Engineer: The target is a bacterial HNH endonuclease: MSFILVKNKNNTTGKTLPTGYTSWLDFWEKSKRKKALVCERMLCKNTAEVGGHVIKSGEGNKEYILPLCKDCNHTSNIEEFKAWESDLIAVKN

The starting binder is this nanobody, numbered sequentially: EVQLVESGGGLVQAGDSLRLSCTASGRTSGILLMAWFRQAPGKEREFVSVILLRNGTTDYADSVRGRFSISADSAKNTVYLQMNSLKPEDTAVYYCAVRGGYGSGSGYYRIDYDHWGQGTQVTVSS

Computed backbone of the complex, before any changes:
């Protein structure tokens, strides 16, 4: 169980939600077989609202989904933050 | 500071039911999650159930799903764990935990919780 640094993916236009899911949050929940409860940015006190697109720091452009609140998912949030690596779900084309 | 007091543990027979209670007192504003964990002898503390107080969303470990039910009474700052169809494998000390403001992670891991009760023993004999 380890923390890892991630950041919001600034340009998610063009990524298509896989067939069979109603949202990126739904995609995450079904993939993890868990309910998304809280925003998973470390130290955030908000509930989960969206499946946020993040990249791991130092991994180039590979995208993952992480439950976030709308504020933490906002495009103005460009800083790296800690998240549980085990709670990331890779986005595949 | 938050204080947590569990109650309702005891010795029962397989197939019986028990209801655990956990009451939070002190600085209880801002509690986001309340959860139950358990620890059997020689094992690590494991997740049992969680409730998100804001909207009532619940989840359960697979080993208890369908048998245990978590609920909250926000007027009393209390959560309950209704445990039905108890098995000897459910024997453990049951701990209440809260995430107020300084926890981290998803709510499924021990490290996600910043305040813990002292625990209540549940023993299920065959």
């Amino acid at each position: 169980m380890s923390f890892i640094l991630v950041k919001n993916k600034n340009n998610t236009t063009g990524k298509t939600l896989p067939t069979g899911y109603t949202s990126w949050l739904d995609f995450w929940e079904k993939s993890k077989r868990k309910k998304a409860l809280v925003c998973e940015r470390m130290l955030c006190k908000n509930t989960a609202e969206v499946g946020g697109h993040v990249i791991k720091s130092g991994e180039g452009n590979k995208e993952y989904i992480l439950p976030l609140c709308k504020d933490c998912n906002h495009t103005s949030n460009i800083e790296e933050f800690k998240a549980w690596e085990s709670d990331l779900i890779a986005v595949k084309n | 500071e938050v204080q947590l007091v569990e109650s309702g543990g005891g010795l029962v027979q397989a197939g019986d039911s028990l209801r655990l209670s956990c009451t939070a007192s002190g600085r209880t504003s801002g509690i986001l999650l309340m959860a139950w964990f358990r620890q059997a002898p020689g094992k690590e503390r494991e997740f049992v159930s969680v409730i998100l107080l804001r909207n009532g969303t619940t989840d359960y470990a697979d080993s208890v799903r369908g048998r245990f039910s978590i609920s909250a009474d926000s007027a009393k700052n209390t959560v309950y764990l209704q445990m039905n169809s108890l098995k000897p494998e459910d024997t453990a000390v049951y701990y209440c935990a809260v995430r107020g403001g300084y926890g981290s992670g998803s709510g499924y891991y021990r490290i996600d919780y910043d305040h813990w009760g002292q625990g209540t023993q549940v023993t299920v004999s065959s």

Analyst: All structures and binding effects here are computed estimates, untested by experiment.

Engineer: Does arginine in place of the binder's Gly103, in CDR3, strengthen binding?

Analyst: No, predicted binding gets much weaker. Glycine grazes target Leu43, while the arginine candidate has no reliable pose. This spot may lack room for a long, charged side chain.

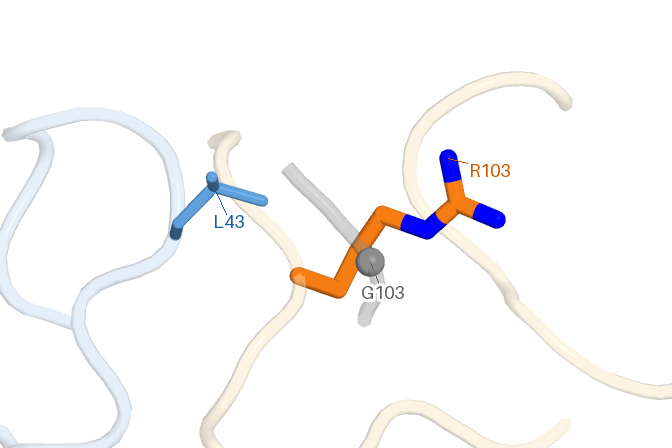
Arginine (orange) in place of Gly103 (gray), overlaid on the earlier pose beside target Leu43 (blue). In every panel, a dashed line is a polar contact in that particular model; the text follows the consensus of the predictions, so the two can differ.

Engineer: Does tyrosine in place of Arg99, also in CDR3, reduce binding?

Analyst: Yes, it sharply reduces predicted binding. Arginine hydrogen-bonds to the backbone of target Cys44, which a rigid ring may be unable to reach. No convincing complex emerges.

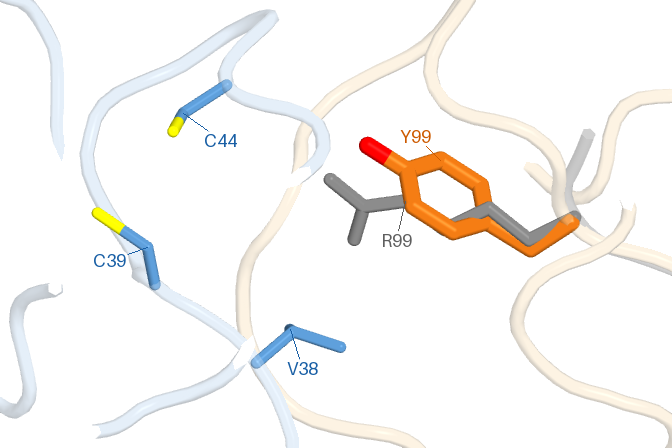
Tyrosine in place of Arg99, overlaid near target Val38, Cys39 and Cys44.

Engineer: With phenylalanine in place of CDR3's Ser104, does the binder become less sticky?

Analyst: No, it is predicted to be stickier, and becomes the running best. Both residues rest against target Met42, but the ring probably suits that nonpolar neighbor better.

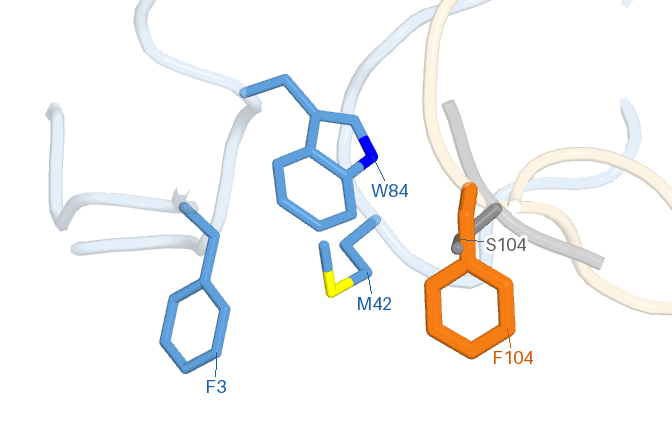
Phenylalanine in place of Ser104, with target Phe3, Met42 and Trp84.

Engineer: Is binding worse with aspartate in place of Arg99, serine in place of Phe104 and phenylalanine in place of Tyr109?

Analyst: Yes, predicted binding is far worse, with no dependable pose. These mutations reverse a charge, undo the gain beside target Met42 and remove the hydroxyl that bonds to target Asp87. Their effects can't be separated.

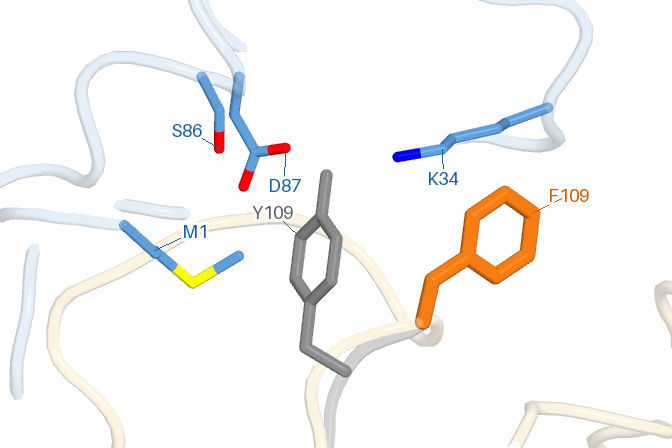
Phenylalanine in place of Tyr109, overlaid near target Met1, Lys34, Ser86 and Asp87.

Engineer: Tell me whether valine in place of CDR2's Leu52, with asparagine in place of CDR3's Ser106, affects binding.

Analyst: It seems to: modeled binding improves, and both carry forward. Valine keeps contact with target Leu37 but loses Thr47. Asparagine stays against target Glu40 and adds a hydrogen bond to Asp87, plausibly through its longer amide side chain. Either mutation could be responsible.

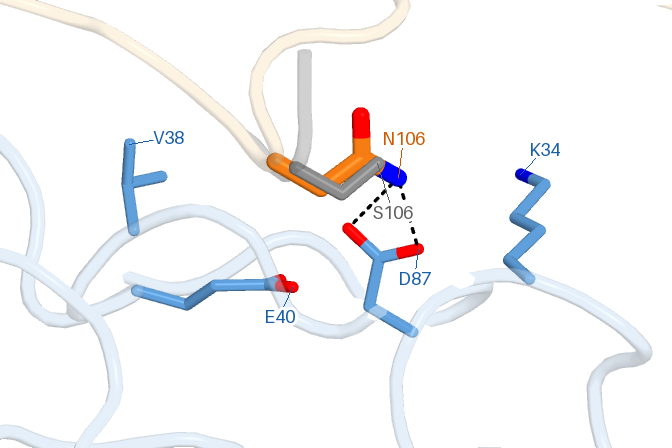
Asparagine in place of Ser106, with target Lys34, Val38, Glu40 and Asp87.

Engineer: Can glutamate in place of Thr58, glutamine in place of Asp59 and isoleucine in place of Gly105 be considered beneficial?

Analyst: No, together they are predicted to be very detrimental. In CDR2, position 59 loses its hydrogen bond to target Lys35. The binder's Arg99 and Phe104 lose theirs to target Cys44 and Trp84, perhaps because branched isoleucine distorts CDR3.

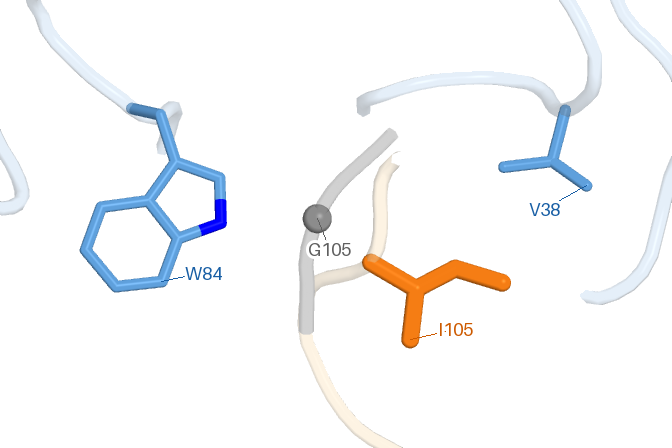
Isoleucine in place of Gly105, with target Val38 and Trp84.

Engineer: Does glutamine in place of CDR3's Gly101 strengthen binding?

Analyst: No, predicted binding gets weaker. Glutamine makes fuller contact with target Lys45, but the binder's Arg99 loses its bond to target Cys44, and binder Tyr102 stops packing against target Leu43 and Lys45. The local gain apparently costs more nearby.

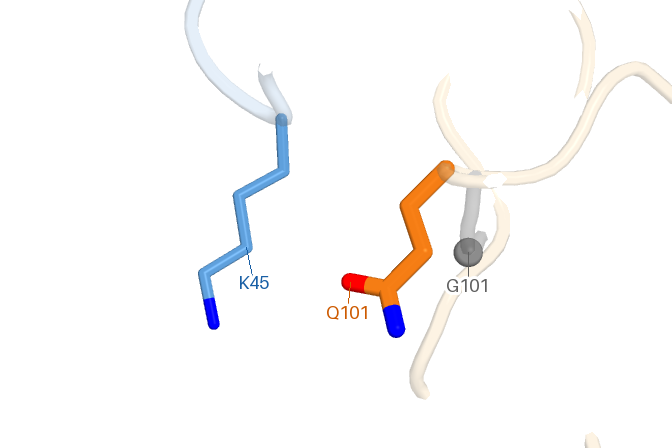
Glutamine in place of Gly101, with target Lys45.

Engineer: Do asparagine in place of CDR1's Leu32, glutamate in place of Gly103 and leucine in place of Ile111 reduce binding?

Analyst: Yes, the predicted reduction is large. None of the new residues holds a stable contact, and the backbone hydrogen bond between binder position 103 and target Leu43 disappears. Glycine may permit the shape that bond requires.

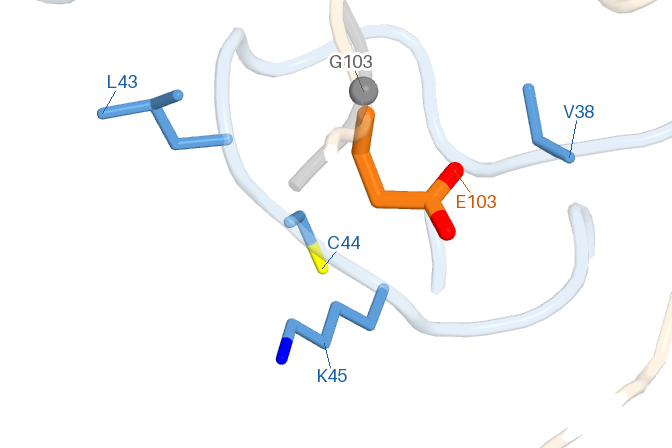
Glutamate in place of Gly103, with target Val38, Leu43, Cys44 and Lys45.

Engineer: With histidine in place of CDR2's Asn55, aspartate in place of Gly103 and tryptophan in place of Phe104, is the binder less sticky?

Analyst: Yes, it is expected to be far less sticky, and its placement is uncertain. Asn55 only brushes target Thr47, whereas Gly103 and Phe104 bond through their backbones to target Leu43 and Trp84, making those two mutations likelier causes.

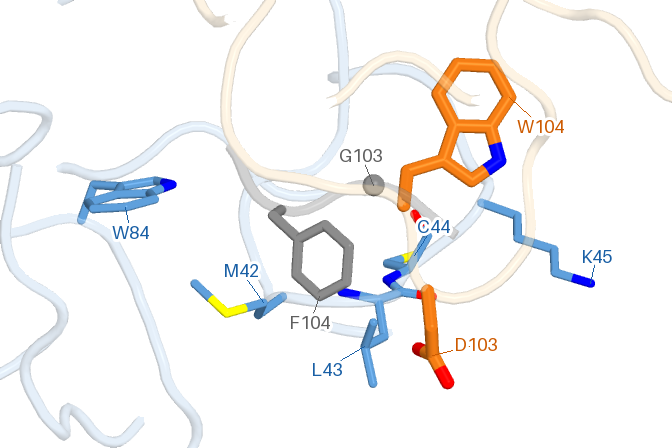
Tryptophan in place of Phe104 and aspartate in place of Gly103, overlaid near target Met42, Leu43 and Trp84.

Engineer: Is a candidate with phenylalanine in place of Gly101, valine in place of Ile111 and tyrosine in place of Asp112 worse than the running best?

Analyst: No, it is predicted to bind better, and all three carry forward. These CDR3 positions go from marginal contact to close packing. Phe101 lies against target Leu43 and Lys45, pairing backbones with Leu43. Val111 meets target Met1 and Trp84, while Tyr112 leans on target Trp84 and hydrogen-bonds to Ser86 and Asp87. Together, the added nonpolar cover and bonds seem to outweigh losses such as binder Arg99's bond to target Cys44.

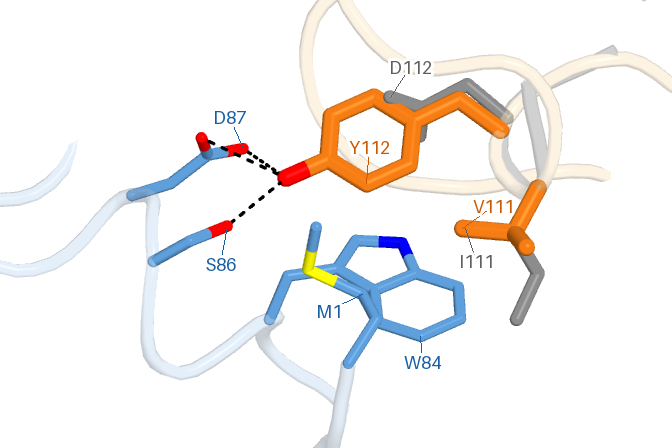
Tyrosine in place of Asp112 and valine in place of Ile111, with the old binder overlaid, near target Met1, Trp84, Ser86 and Asp87.

Engineer: Tell me whether leucine in place of Phe101, with lysine in place of Tyr112, affects binding.

Analyst: It seems to: computed binding weakens greatly, leaving no trustworthy pose. The rings covering target Leu43 and Trp84 both go, and flexible chains may replace them poorly.

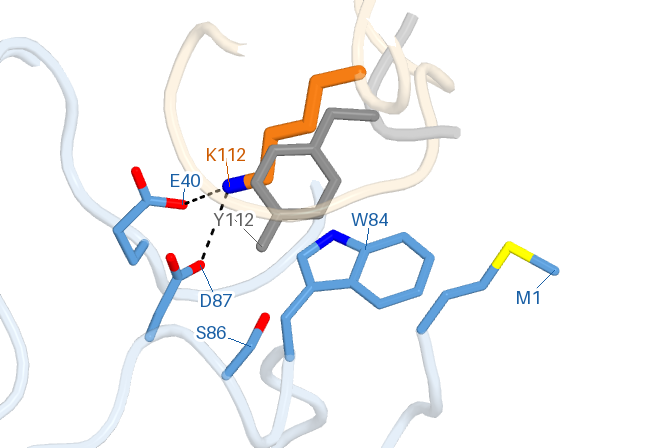
Lysine in place of Tyr112, with target Trp84, Ser86 and Asp87.

Engineer: Can valine in place of Phe104 be regarded as beneficial?

Analyst: No, it is predicted to be strongly detrimental. Valine still touches target Phe3, Met42 and Trp84, but loses Lys82, Ala83 and the hydrogen bond to Trp84. The binder's Gly105 and Tyr112 also lose bonds. Being hydrophobic is apparently insufficient without the ring's reach.

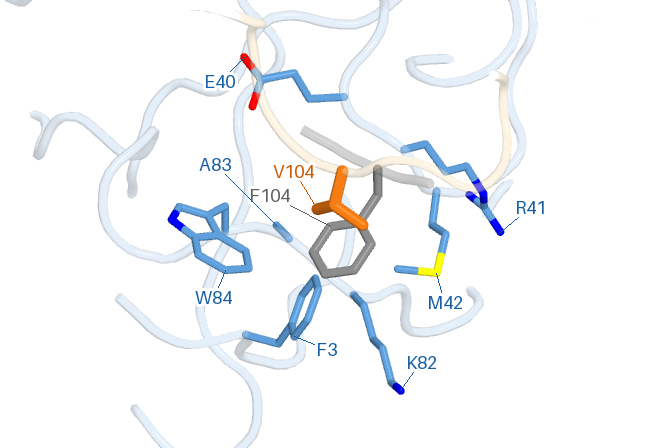
Valine in place of Phe104, with target Phe3, Met42, Lys82, Ala83 and Trp84.

Engineer: Do leucine in place of Phe101, lysine in place of Tyr102 and arginine in place of Tyr112 strengthen binding?

Analyst: No, predicted binding gets far weaker, without a credible complex. Stripping rings from target Leu43 and Trp84 while adding charges probably suits those nonpolar surfaces badly.

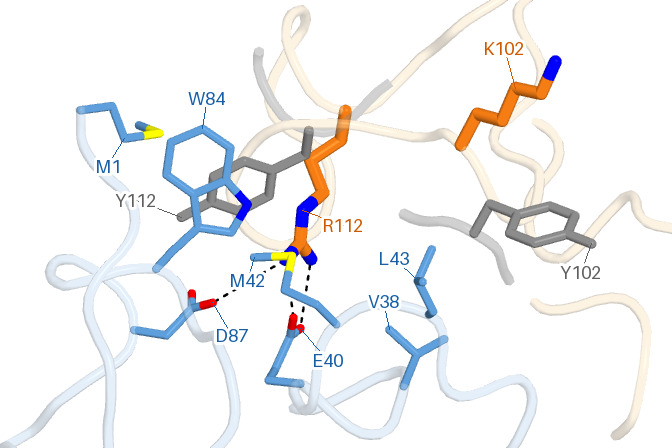
Arginine in place of Tyr112 and lysine in place of Tyr102, with target Leu43, Trp84 and Asp87.

Engineer: Do serine in place of Arg99 and arginine in place of Tyr112 reduce binding?

Analyst: Yes, modeled binding drops steeply. Arg112 stays against target Trp84 and forms a salt bridge with Asp87, but the bond to target Ser86 goes, as does binder Phe101's backbone pairing. Ser99 makes no lasting contact. The charge match apparently cannot compensate.

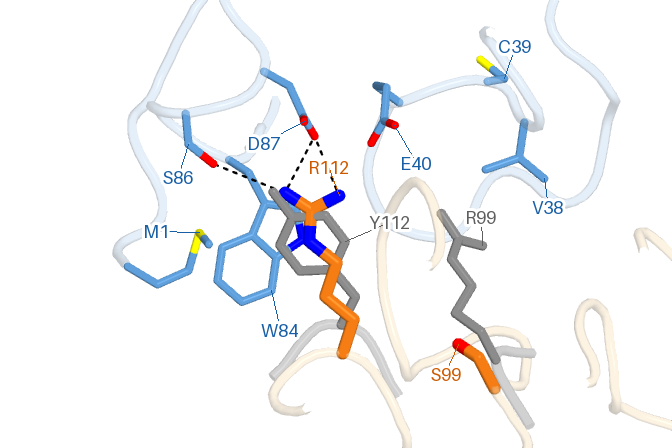
Arginine in place of Tyr112 and serine in place of Arg99, with target Val38, Glu40, Trp84 and Asp87.

Engineer: With histidine in place of Arg99 and tryptophan in place of Tyr102, does the binder become less sticky?

Analyst: Yes, much less sticky in the prediction. Histidine loses arginine's light contacts, tryptophan only skims target Leu43, and binder Phe101 loses its hold on that leucine. Either mutation might shift the loop.

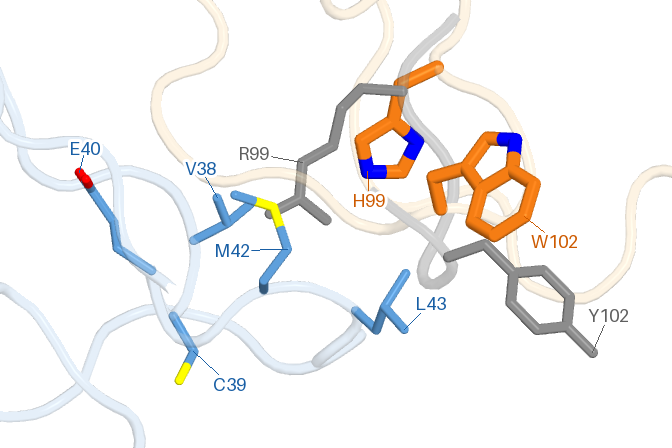
Tryptophan in place of Tyr102 and histidine in place of Arg99, with target Val38, Glu40 and Leu43.

Engineer: Does valine in place of Tyr102 make a worse binder than the running best?

Analyst: Yes, predicted binding is far worse, with no clear pose. Tyrosine lies against target Leu43, and short, branched valine may neither reach it nor preserve the loop's shape.

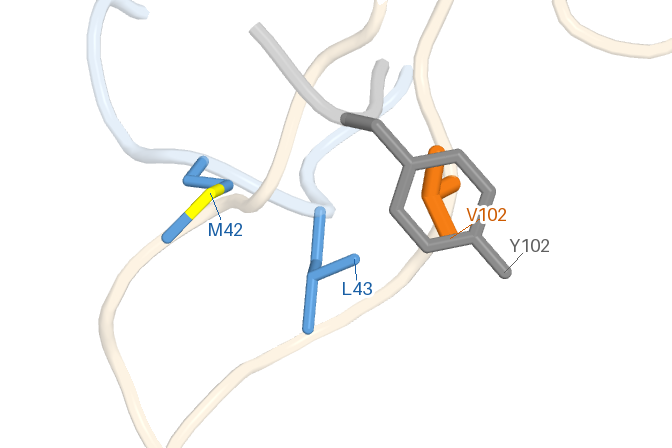
Valine in place of Tyr102, overlaid near target Met42 and Leu43.

Engineer: Tell me whether serine in place of CDR3's Tyr108 affects binding.

Analyst: It seems to: predicted binding weakens severely, and the pose becomes unreliable. Tyrosine rests on target Lys34 and Leu37 and hydrogen-bonds to Lys35's backbone. Serine keeps a hydroxyl but probably lacks the reach for either job.

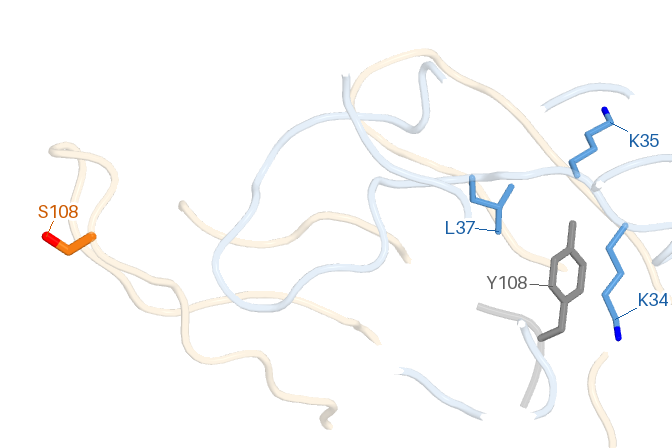
Serine in place of Tyr108, overlaid near target Lys34, Lys35 and Leu37.

Engineer: Which candidate is best overall?

Analyst: The one with valine in place of Leu52, phenylalanine in place of both Gly101 and Ser104, asparagine in place of Ser106, valine in place of Ile111 and tyrosine in place of Asp112. Its interface is confidently modeled, and its predicted binding far exceeds the starting binder's.

Its sequence is: EVQLVESGGGLVQAGDSLRLSCTASGRTSGILLMAWFRQAPGKEREFVSVIVLRNGTTDYADSVRGRFSISADSAKNTVYLQMNSLKPEDTAVYYCAVRGFYGFGNGYYRVYYDHWGQGTQVTVSS

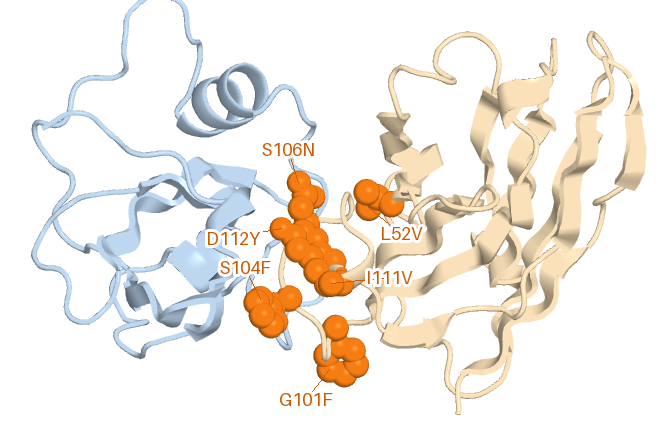
The final complex, with the target pale blue, the binder pale orange and mutated side chains as orange spheres.

Engineer: What does this target want from a binder?

Analyst: The predictions favor an aromatic CDR3. Single mutations support Phe104 against target Phe3, Met42 and Trp84, Tyr102 against target Leu43, and Tyr108 against target Lys34 and Leu37. Combined mutations suggest a ring at binder position 101, a small nonpolar residue at 111, and neutral hydrogen-bond donors, Asn106 and Tyr112, near target Asp87. The binder's aliphatic Leu33, Val50 and Val52 cover target Leu37.

They also favor keeping binder Gly103 and, less certainly, Gly105. Every candidate replacing Arg99 fares badly, although its faint final contacts don't explain why. They disfavor charge at 103, shrinking the rings, and combinations that trade rings for positive residues, even when a salt bridge forms.